# Antibody Fv design against a Phytophthora kernoviae UPF0029 domain-containing protein

Target sequence: MAIIRRSGVKLGPGGLIRAYGAAAQEVLEQAEIIDKVPTQFLRVRTSFSYVDVVKRACEHFTAEFVSQEFTQDATFTLSVPVHNTTQFVDFVKTKSSGRVEVEEL

Starting heavy (HC) and light (LC) chains, each numbered sequentially: VH: QVQLQQSGAELVRAGSSVKMSCKASGYTRTLEYFNWVKQRPGQGLEWIGYIVPQSGYTSYNEKFKGKTTLTVDRSSSTAYMQLRSLTSEDAAVYFCARHTITFGPNSYYEETSWGQGTTLTVSS VL: DIQMTQTTSSLSASLGDRVTISCRASQDIFNDLNWYQQKPDGTVKLLIYYAKRLQSGVPSRFSGSGSGTDYSLTISNLEHEDIATYFCQQDLNGVYTFGGGTKLEIK

The predicted pose of the binder on its target:
Amino acid sequence: MAIIRRSGVKLGPGGLIRAYGAAAQEVLEQAEIIDKVPTQFLRVRTSFSYVDVVKRACEHFTAEFVSQEFTQDATFTLSVPVHNTTQFVDFVKTKSSGRVEVEEL
Amino acid sequence: QVQLQQSGAELVRAGSSVKMSCKASGYTRTLEYFNWVKQRPGQGLEWIGYIVPQSGYTSYNEKFKGKTTLTVDRSSSTAYMQLRSLTSEDAAVYFCARHTITFGPNSYYEETSWGQGTTLTVSS
Amino acid sequence: DIQMTQTTSSLSASLGDRVTISCRASQDIFNDLNWYQQKPDGTVKLLIYYAKRLQSGVPSRFSGSGSGTDYSLTISNLEHEDIATYFCQQDLNGVYTFGGGTKLEIK
């Protein structure tokens, strides 16, 4: 089957619509197919000095901000593609020397 | 564009202290960093530190930790910088710059606005 | 800890020219780099953030490029209003560092 496969459940700005198959009926379906990627929620806690590290990780790994809480530190709930989660965590830990805390929800 | 209004020029005696202000007009709803930047005549920009009004969190350039204290009055949206033990090396223009981050459902937006600067002259 | 170097302290160019201003970081800063313009009257504004992103209201003749340790600001089709000093600045790890600045003059 030459149909473009949906791989996620989340839709965001710039979502990808893919055409599939040579069948004329499937051309309309391909125009409505949105690239969906499985995601999971992470809670990230950090000092305000490392908020930029979290922002960049979200951009690099296609994570999205779900909610934020700013108290003594910054706490984010993020939606992260499952296949990017290991890289996301490695990135924030490396760039912050372990100062950014990440919890899978 | 949000405007920052800094307090007026200061002429202060060496050895004393000065406190200058930076007031944000308009709105902000999320994360704010009030940065302070020093510029001596004919020289480049030097970062002093910032304060986050929501928590009081500060980050300082190590060079300025003994020289400066950053505070904020959140109810008036005003950031303050105190310089102590003034010497001729402290004579400069001091800028505040407000960096804001607004988080939306699928993205974030950043803005940075600069104040007009406060000129500090130190007399002997 | 991170040092930012702008080796060219001044440039002269003609109206309509294209100029490139360089900035080097002492270590990888992962595109956490901003460009600021300071006009002769002292006013400062943000031009470019995250190495390549144009701030709202800034003319498209300004562009940023680079990665890792090497970054550039390009100004195309120079105009008289572009007479200014240009500073790069890194903001990795909550401690900010400016480059020494590059003064641009129009012949």

All structures and outcomes here are computed predictions, not measurements.

## Mutant 1

The predicted affinity of HC Tyr57Ser/Phe103Lys comes out far behind the template, which is the best design so far. Tyr57 in CDR-H2 lies against target Ser47 and Phe48 and hydrogen-bonds to Ser49. Phe103 in CDR-H3 nestles among target Phe65, Gln68, Phe70 and Phe76. The mutant cannot be placed reliably. Losing both rings and putting a charge into an aromatic cluster may explain why.

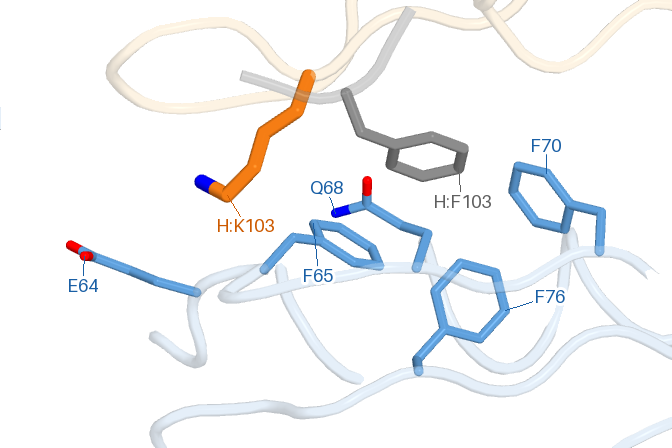
HC Phe103Lys overlaid on the template's pose, with the old side chain gray, the new one orange and target Phe65, Gln68, Phe70 and Phe76 blue. Only one of the repeated predictions is pictured each time, with dashes for its possible hydrogen bonds; the discussion ignores those that don't recur across predictions.

## Mutant 2

With HC Gly104Thr/Pro105Arg, modelled binding rises. CDR-H3 position 104 only grazes target Phe65, before and after. Pro105 hardly reaches the target, whereas Arg105 forms a salt bridge with Glu64 and a backbone hydrogen bond with Phe65, plausibly fastening the loop to this strand. HC Phe103 also gains contact with target Lys55. Both mutations enter the template.

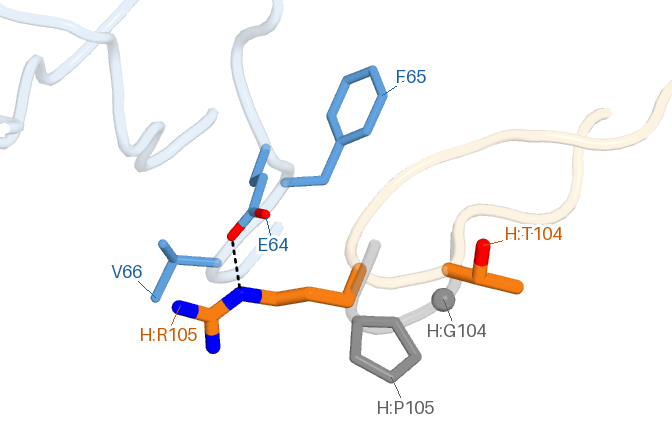
HC Gly104Thr/Pro105Arg beside target Glu64, Phe65 and Val66.

## Mutant 3

Predicted affinity for HC Leu31Tyr/Phe103Leu with LC Tyr50Arg goes down sharply, and no dependable complex emerges. In the template, CDR-H1 Leu31 fits against target Phe48, Val51 and Phe70, and CDR-L2 Tyr50 rests on target Arg56. Crowding at 31, a lost ring at 103 and repulsion between LC Arg50 and target Arg56 are all possible causes.

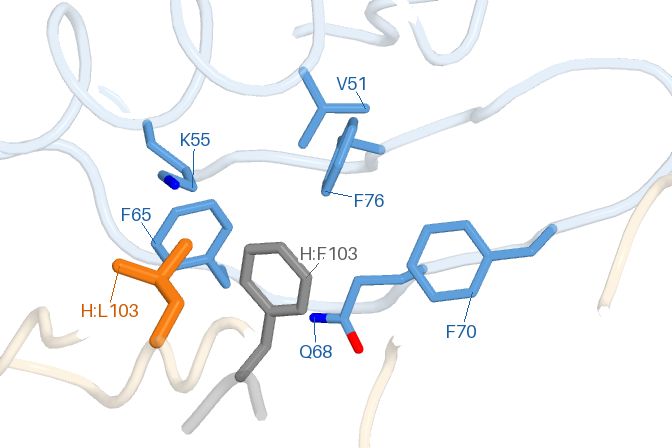
HC Phe103Leu overlaid on the template's pose near target Phe65, Phe70 and Phe76.

## Mutant 4

For HC Tyr50Asp/Thr104Tyr/Tyr108Asp, predicted binding deteriorates. CDR-H2 position 50 loses its hydrogen bond to target Ser49, and Tyr104 makes only glancing contact. CDR-H3 Tyr108 lies against target Lys55, Glu59 and Phe65 and hydrogen-bonds to Arg56 and Glu59. Asp108 retains just Lys55, perhaps because it is short and shares the charge of Glu59.

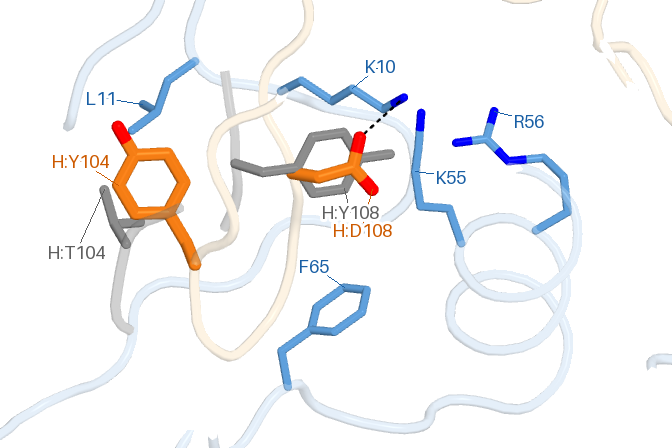
HC Thr104Tyr/Tyr108Asp near target Leu11, Lys55, Arg56 and Phe65, with the template overlaid on the new pose.

## Mutant 5

Adding HC Tyr50Trp/Tyr108Gln is expected to make binding no different. Trp50 trades the hydrogen bond to target Ser49 for contact with Phe48 and Ser49. Gln108 still touches target Lys55 and hydrogen-bonds to Glu59, suggesting that a long, neutral side chain can do much of the tyrosine's job. The template is unchanged.

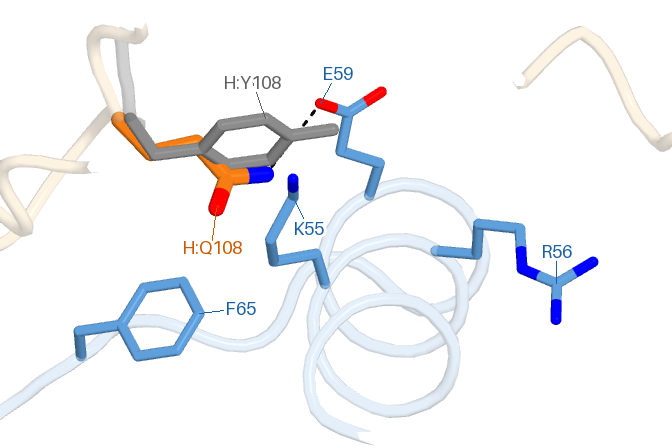
HC Tyr108Gln near target Lys55, Arg56 and Glu59.

## Mutant 6

The predicted affinity of HC His99Arg with LC Asp32Asn/Asn93Tyr comes out ahead of the template. CDR-H3 His99 has no stable contact, while Arg99 forms a salt bridge with target Asp52, albeit close to the positive Lys55. CDR-L1 Asn32 removes a negative charge beside that same aspartate. In CDR-L3, Asn93 touches only target Tyr50, but the larger Tyr93 also reaches Val53 and Lys95.

Nearby, LC Phe30 gains target Arg56 and Phe91, and LC Tyr50 shifts from Arg56 to Glu59. Better charge matching and broader packing may both contribute, and all three mutations are carried forward.

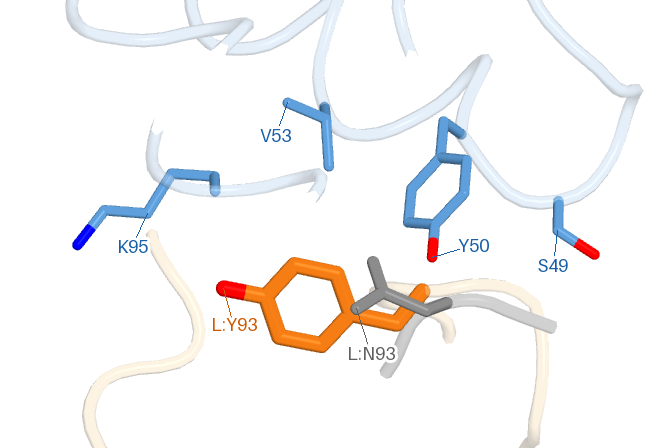
LC Asn93Tyr beside target Tyr50, Val53 and Lys95.

## Mutant 7

With HC Glu110Asp and LC Phe30Tyr, modelled binding holds steady. The shorter CDR-H3 acid preserves the salt bridge to target Lys55 and remains near Asp52. CDR-L1 Tyr30 keeps the ring's contacts with target Arg56, Phe91 and Lys95 and adds a hydrogen bond to Lys95, without evident net benefit. Neither mutation is retained.

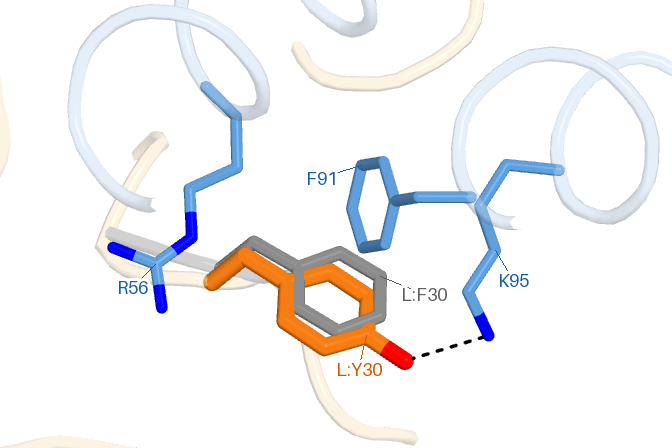
LC Phe30Tyr against target Arg56, Phe91 and Lys95.

## Mutant 8

Predicted affinity for HC Phe103Tyr with LC Tyr50Leu/Asp91Ser goes down. Tyr103 stays in the aromatic cluster but loses target Lys55, and Leu50 largely lets go of target Glu59. HC Arg105, although unmutated, loses its hold on target Glu64 and Phe65. These losses seem to outweigh any relief from removing the charge of CDR-L3 Asp91 beside target Asp52.

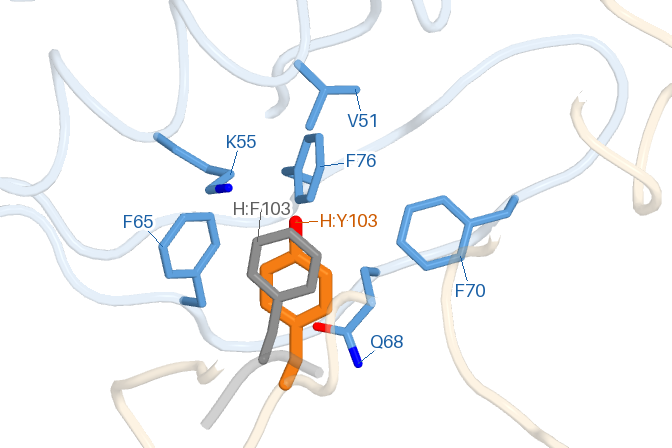
HC Phe103Tyr among target Lys55, Phe65, Phe70 and Phe76.

## Mutant 9

For HC Thr30Asn/Arg99Met with LC Asn32Glu, predicted binding persists unchanged, so the template stands. CDR-H1 position 30 goes from no lasting contact to brushing target Phe70. Met99 gives up the salt bridge to target Asp52, and Glu32 presses a like charge against that residue. Small gains elsewhere, including a hydrogen bond from the LC Tyr93 backbone to Asp52, may compensate, but the contacts do not fully explain the tie.

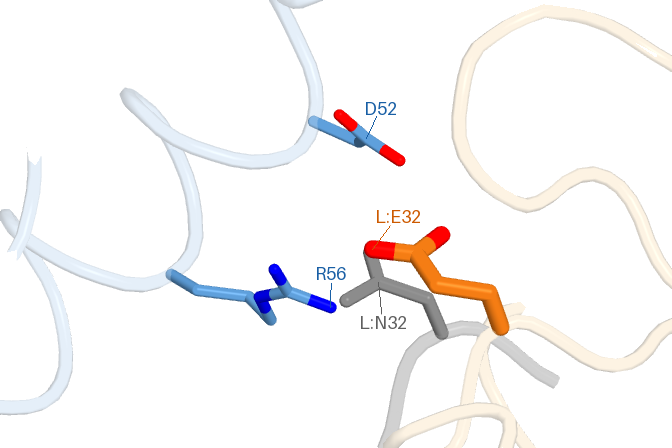
LC Asn32Glu near target Asp52 and Arg56.

## Mutant 10

Adding HC Ser55Asn and LC Gly94Thr is expected to make binding much weaker. CDR-H2 Asn55 keeps the contacts with target Phe48 and Gln72 and adds a hydrogen bond to the Gln72 backbone. However, CDR-L3 Thr94 merely touches target Ser49, where glycine makes a backbone hydrogen bond, and HC Tyr57 detaches from target Ser47, Phe48 and Ser49. This loop may leave little room for larger neighbors.

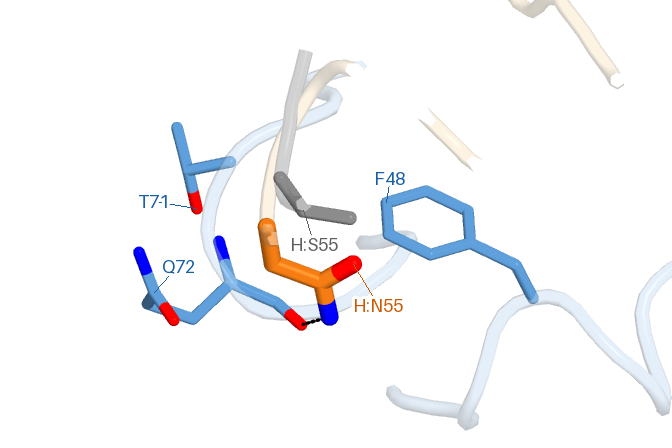
HC Ser55Asn beside target Phe48, Thr71 and Gln72.

## Mutant 11

The predicted affinity of HC Arg99Asn/Phe103Ile comes out far behind, with no trustworthy binding arrangement. Asparagine cannot reproduce the salt bridge to target Asp52, and branched isoleucine is a poor copy of the flat ring among the target's phenylalanines. Since mutant 9 tolerates losing Arg99, position 103 is the likelier cause, though it is not isolated.

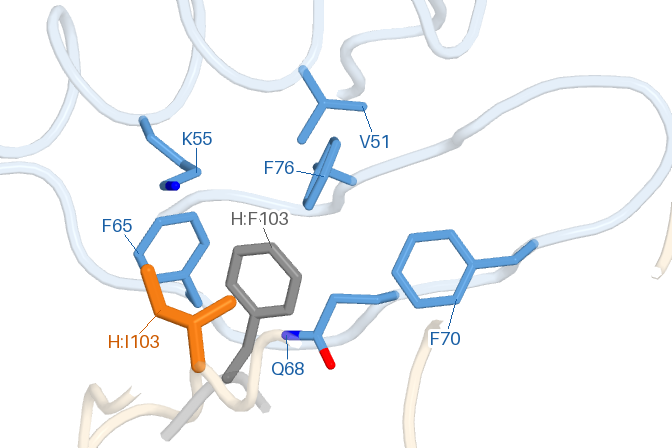
HC Phe103Ile overlaid on the template's pose near target Phe65, Phe70 and Phe76.

## Mutant 12

With HC Arg105Pro and LC Tyr93Asp, modelled binding drops. Pro105 retains the backbone hydrogen bond to target Phe65 but loses Glu64. Asp93 abandons target Tyr50, Val53 and Lys95 and only skims Ser49, while LC Leu92 loses Val53. The result is consistent with a role for the salt bridge, the ring or both.

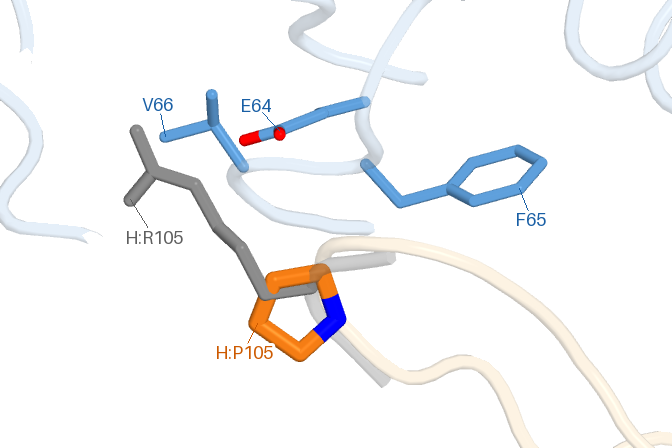
HC Arg105Pro beside target Glu64, Phe65 and Val66.

## Mutant 13

Predicted affinity for HC Tyr33Ser/Tyr50Asn/Glu110His goes down steeply, and the model cannot settle on a complex. CDR-H1 Tyr33 lies against target Phe48 and hydrogen-bonds to its backbone, a reach that serine lacks. His110 gives up the negative charge paired with target Lys55. HC Tyr50 is only marginally in contact in this template, so the other two mutations look more suspect.

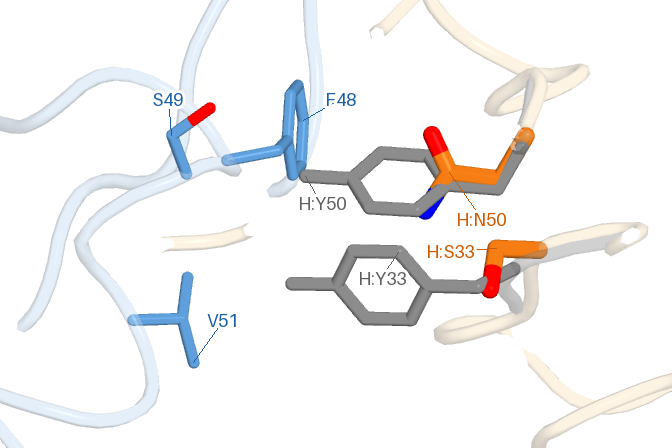
HC Tyr33Ser/Tyr50Asn overlaid on the template's pose near target Phe48, Ser49 and Val51.

## Mutant 14

For HC Ser107Gly/Tyr108Phe, predicted binding improves. CDR-H3 position 107 stays at the fringe of target Phe65. Phe108 keeps target Lys55 but loses Phe65, and LC Tyr50 gains a hydrogen bond to target Glu59. Tyr108 makes no hydrogen bond to the target in this template, so its hydroxyl may be dispensable, and glycine may let the loop relax. The contacts give no firm explanation. Both mutations join the template.

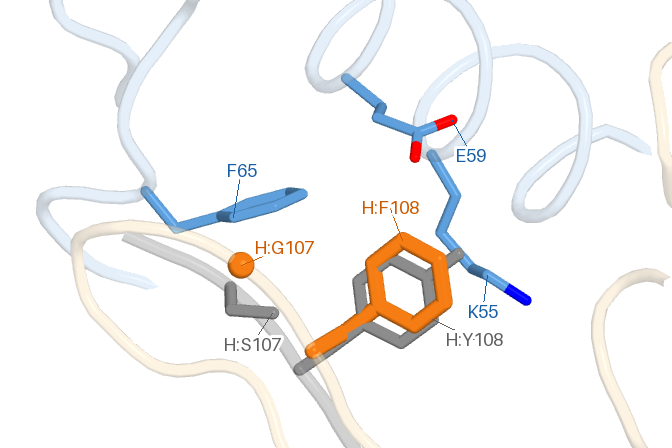
HC Ser107Gly/Tyr108Phe near target Lys55, Glu59 and Phe65.

## Mutant 15

Adding HC Arg99Tyr/Arg105Trp is expected to make binding far weaker. Tyr99 swaps the salt bridge with target Asp52 for a hydrogen bond to Lys55. Trp105 scarcely meets target Glu64 or Phe65, losing both the salt bridge and the backbone hydrogen bond. LC Phe30 also loses target Phe91. Aromatic bulk appears to be a poor substitute for this pair of charges.

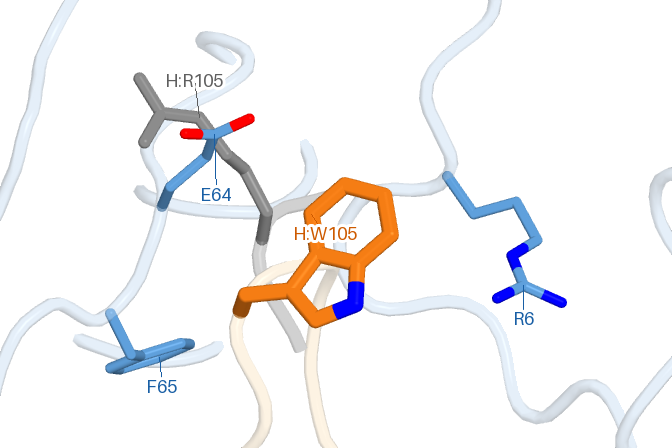
HC Arg105Trp near target Arg6, Glu64 and Phe65, with the template overlaid on the new pose.

## Mutant 16

The predicted affinity of HC Thr104Arg/Asn106Tyr comes out even with the template, which stays. Arg104, like threonine, only grazes target Phe65. CDR-H3 Tyr106 makes fuller contact with target Glu64 than asparagine does, but HC Arg105 now sits near the like-charged target Arg6, possibly cancelling any gain.

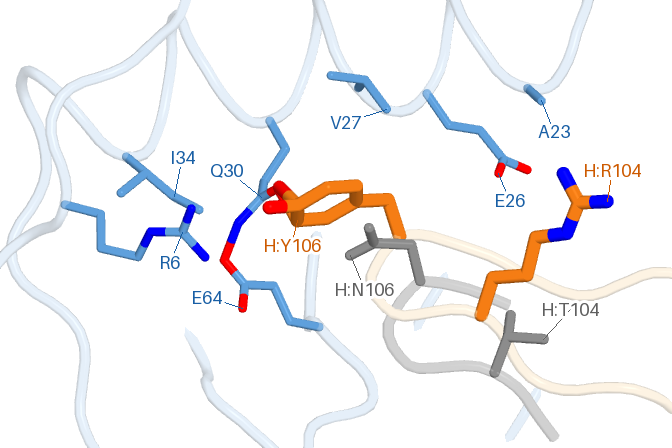
HC Thr104Arg/Asn106Tyr with target Arg6, Glu26, Gln30 and Glu64.

## Mutant 17

With HC Leu31Asp/Phe108Tyr/Glu110Ser, modelled binding drops heavily and the docking becomes unreliable. Asp31 brings a charge to the hydrophobic patch of target Phe48, Val51 and Phe70, while Ser110 cannot form the salt bridge to target Lys55. Earlier templates accommodate Tyr108, so these two mutations probably account for most of the loss.

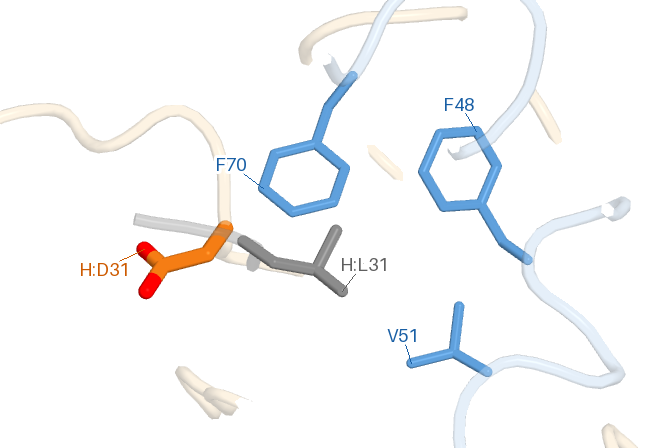
HC Leu31Asp overlaid on the template's pose near target Phe48, Val51 and Phe70.

## Mutant 18

Predicted affinity for HC Thr104Gly/Asn106Ser stays the same, and neither mutation is kept. Gly104 still skims target Phe65, and Ser106 loses a faint contact with target Glu64. That glycine can return without apparent cost suggests that Arg105 supplies most of the gain in mutant 2.

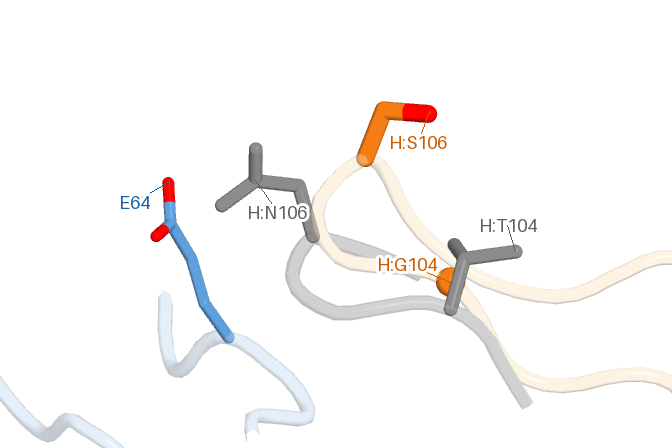
HC Thr104Gly/Asn106Ser near target Glu64.

## The final design and what the target wants

Mutant 14 is the best design overall, carrying HC His99Arg/Gly104Thr/Pro105Arg/Ser107Gly/Tyr108Phe and LC Asp32Asn/Asn93Tyr. Its interface is modelled with confidence, and its predicted binding is far better than that of the starting design.

Final sequences: VH: QVQLQQSGAELVRAGSSVKMSCKASGYTRTLEYFNWVKQRPGQGLEWIGYIVPQSGYTSYNEKFKGKTTLTVDRSSSTAYMQLRSLTSEDAAVYFCARRTITFTRNGFYEETSWGQGTTLTVSS VL: DIQMTQTTSSLSASLGDRVTISCRASQDIFNNLNWYQQKPDGTVKLLIYYAKRLQSGVPSRFSGSGSGTDYSLTISNLEHEDIATYFCQQDLYGVYTFGGGTKLEIK

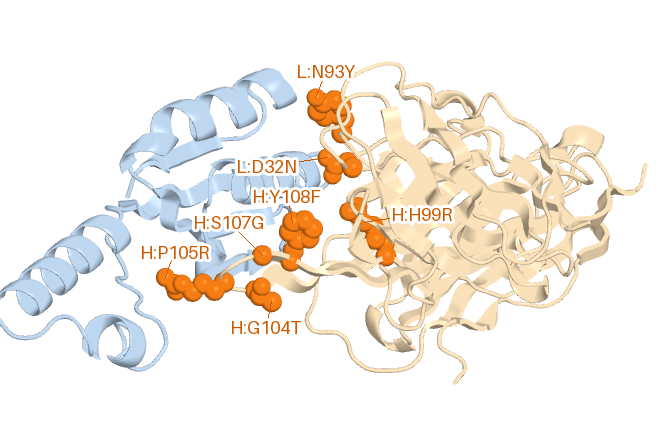
The final complex, with the target pale blue, the binder pale orange and side chains that differ from the start as orange spheres.

The predictions favor a hydrophobic center, although every mutant combines mutations and single-position preferences remain inferences. HC Phe103 suits the cluster of target Phe65, Phe70 and Phe76. Every mutant replacing it falls behind, least severely the one with tyrosine. Around target Phe48 and Ser49, the preferred residues are HC Leu31, Tyr33 and Tyr57, with small side chains at HC Ser55 and LC Gly94.

Around that center, the predictions favor matched charges: HC Arg105 for target Glu64, an acid at HC 110 for target Lys55 and, less strictly, HC Arg99 for target Asp52. Rings at LC 30, 50 and 93 cover the target's helical surface, and HC 108 suits a sizeable neutral residue, with phenylalanine in the best design. HC 104 and 106 appear permissive.

The changes to avoid, on these predictions, are a charge at HC 31 or 103, a nonaromatic residue at HC 103, shrinking the tyrosines around target Phe48, enlarging HC 55 and LC 94 together, and removing both HC Arg99 and Arg105.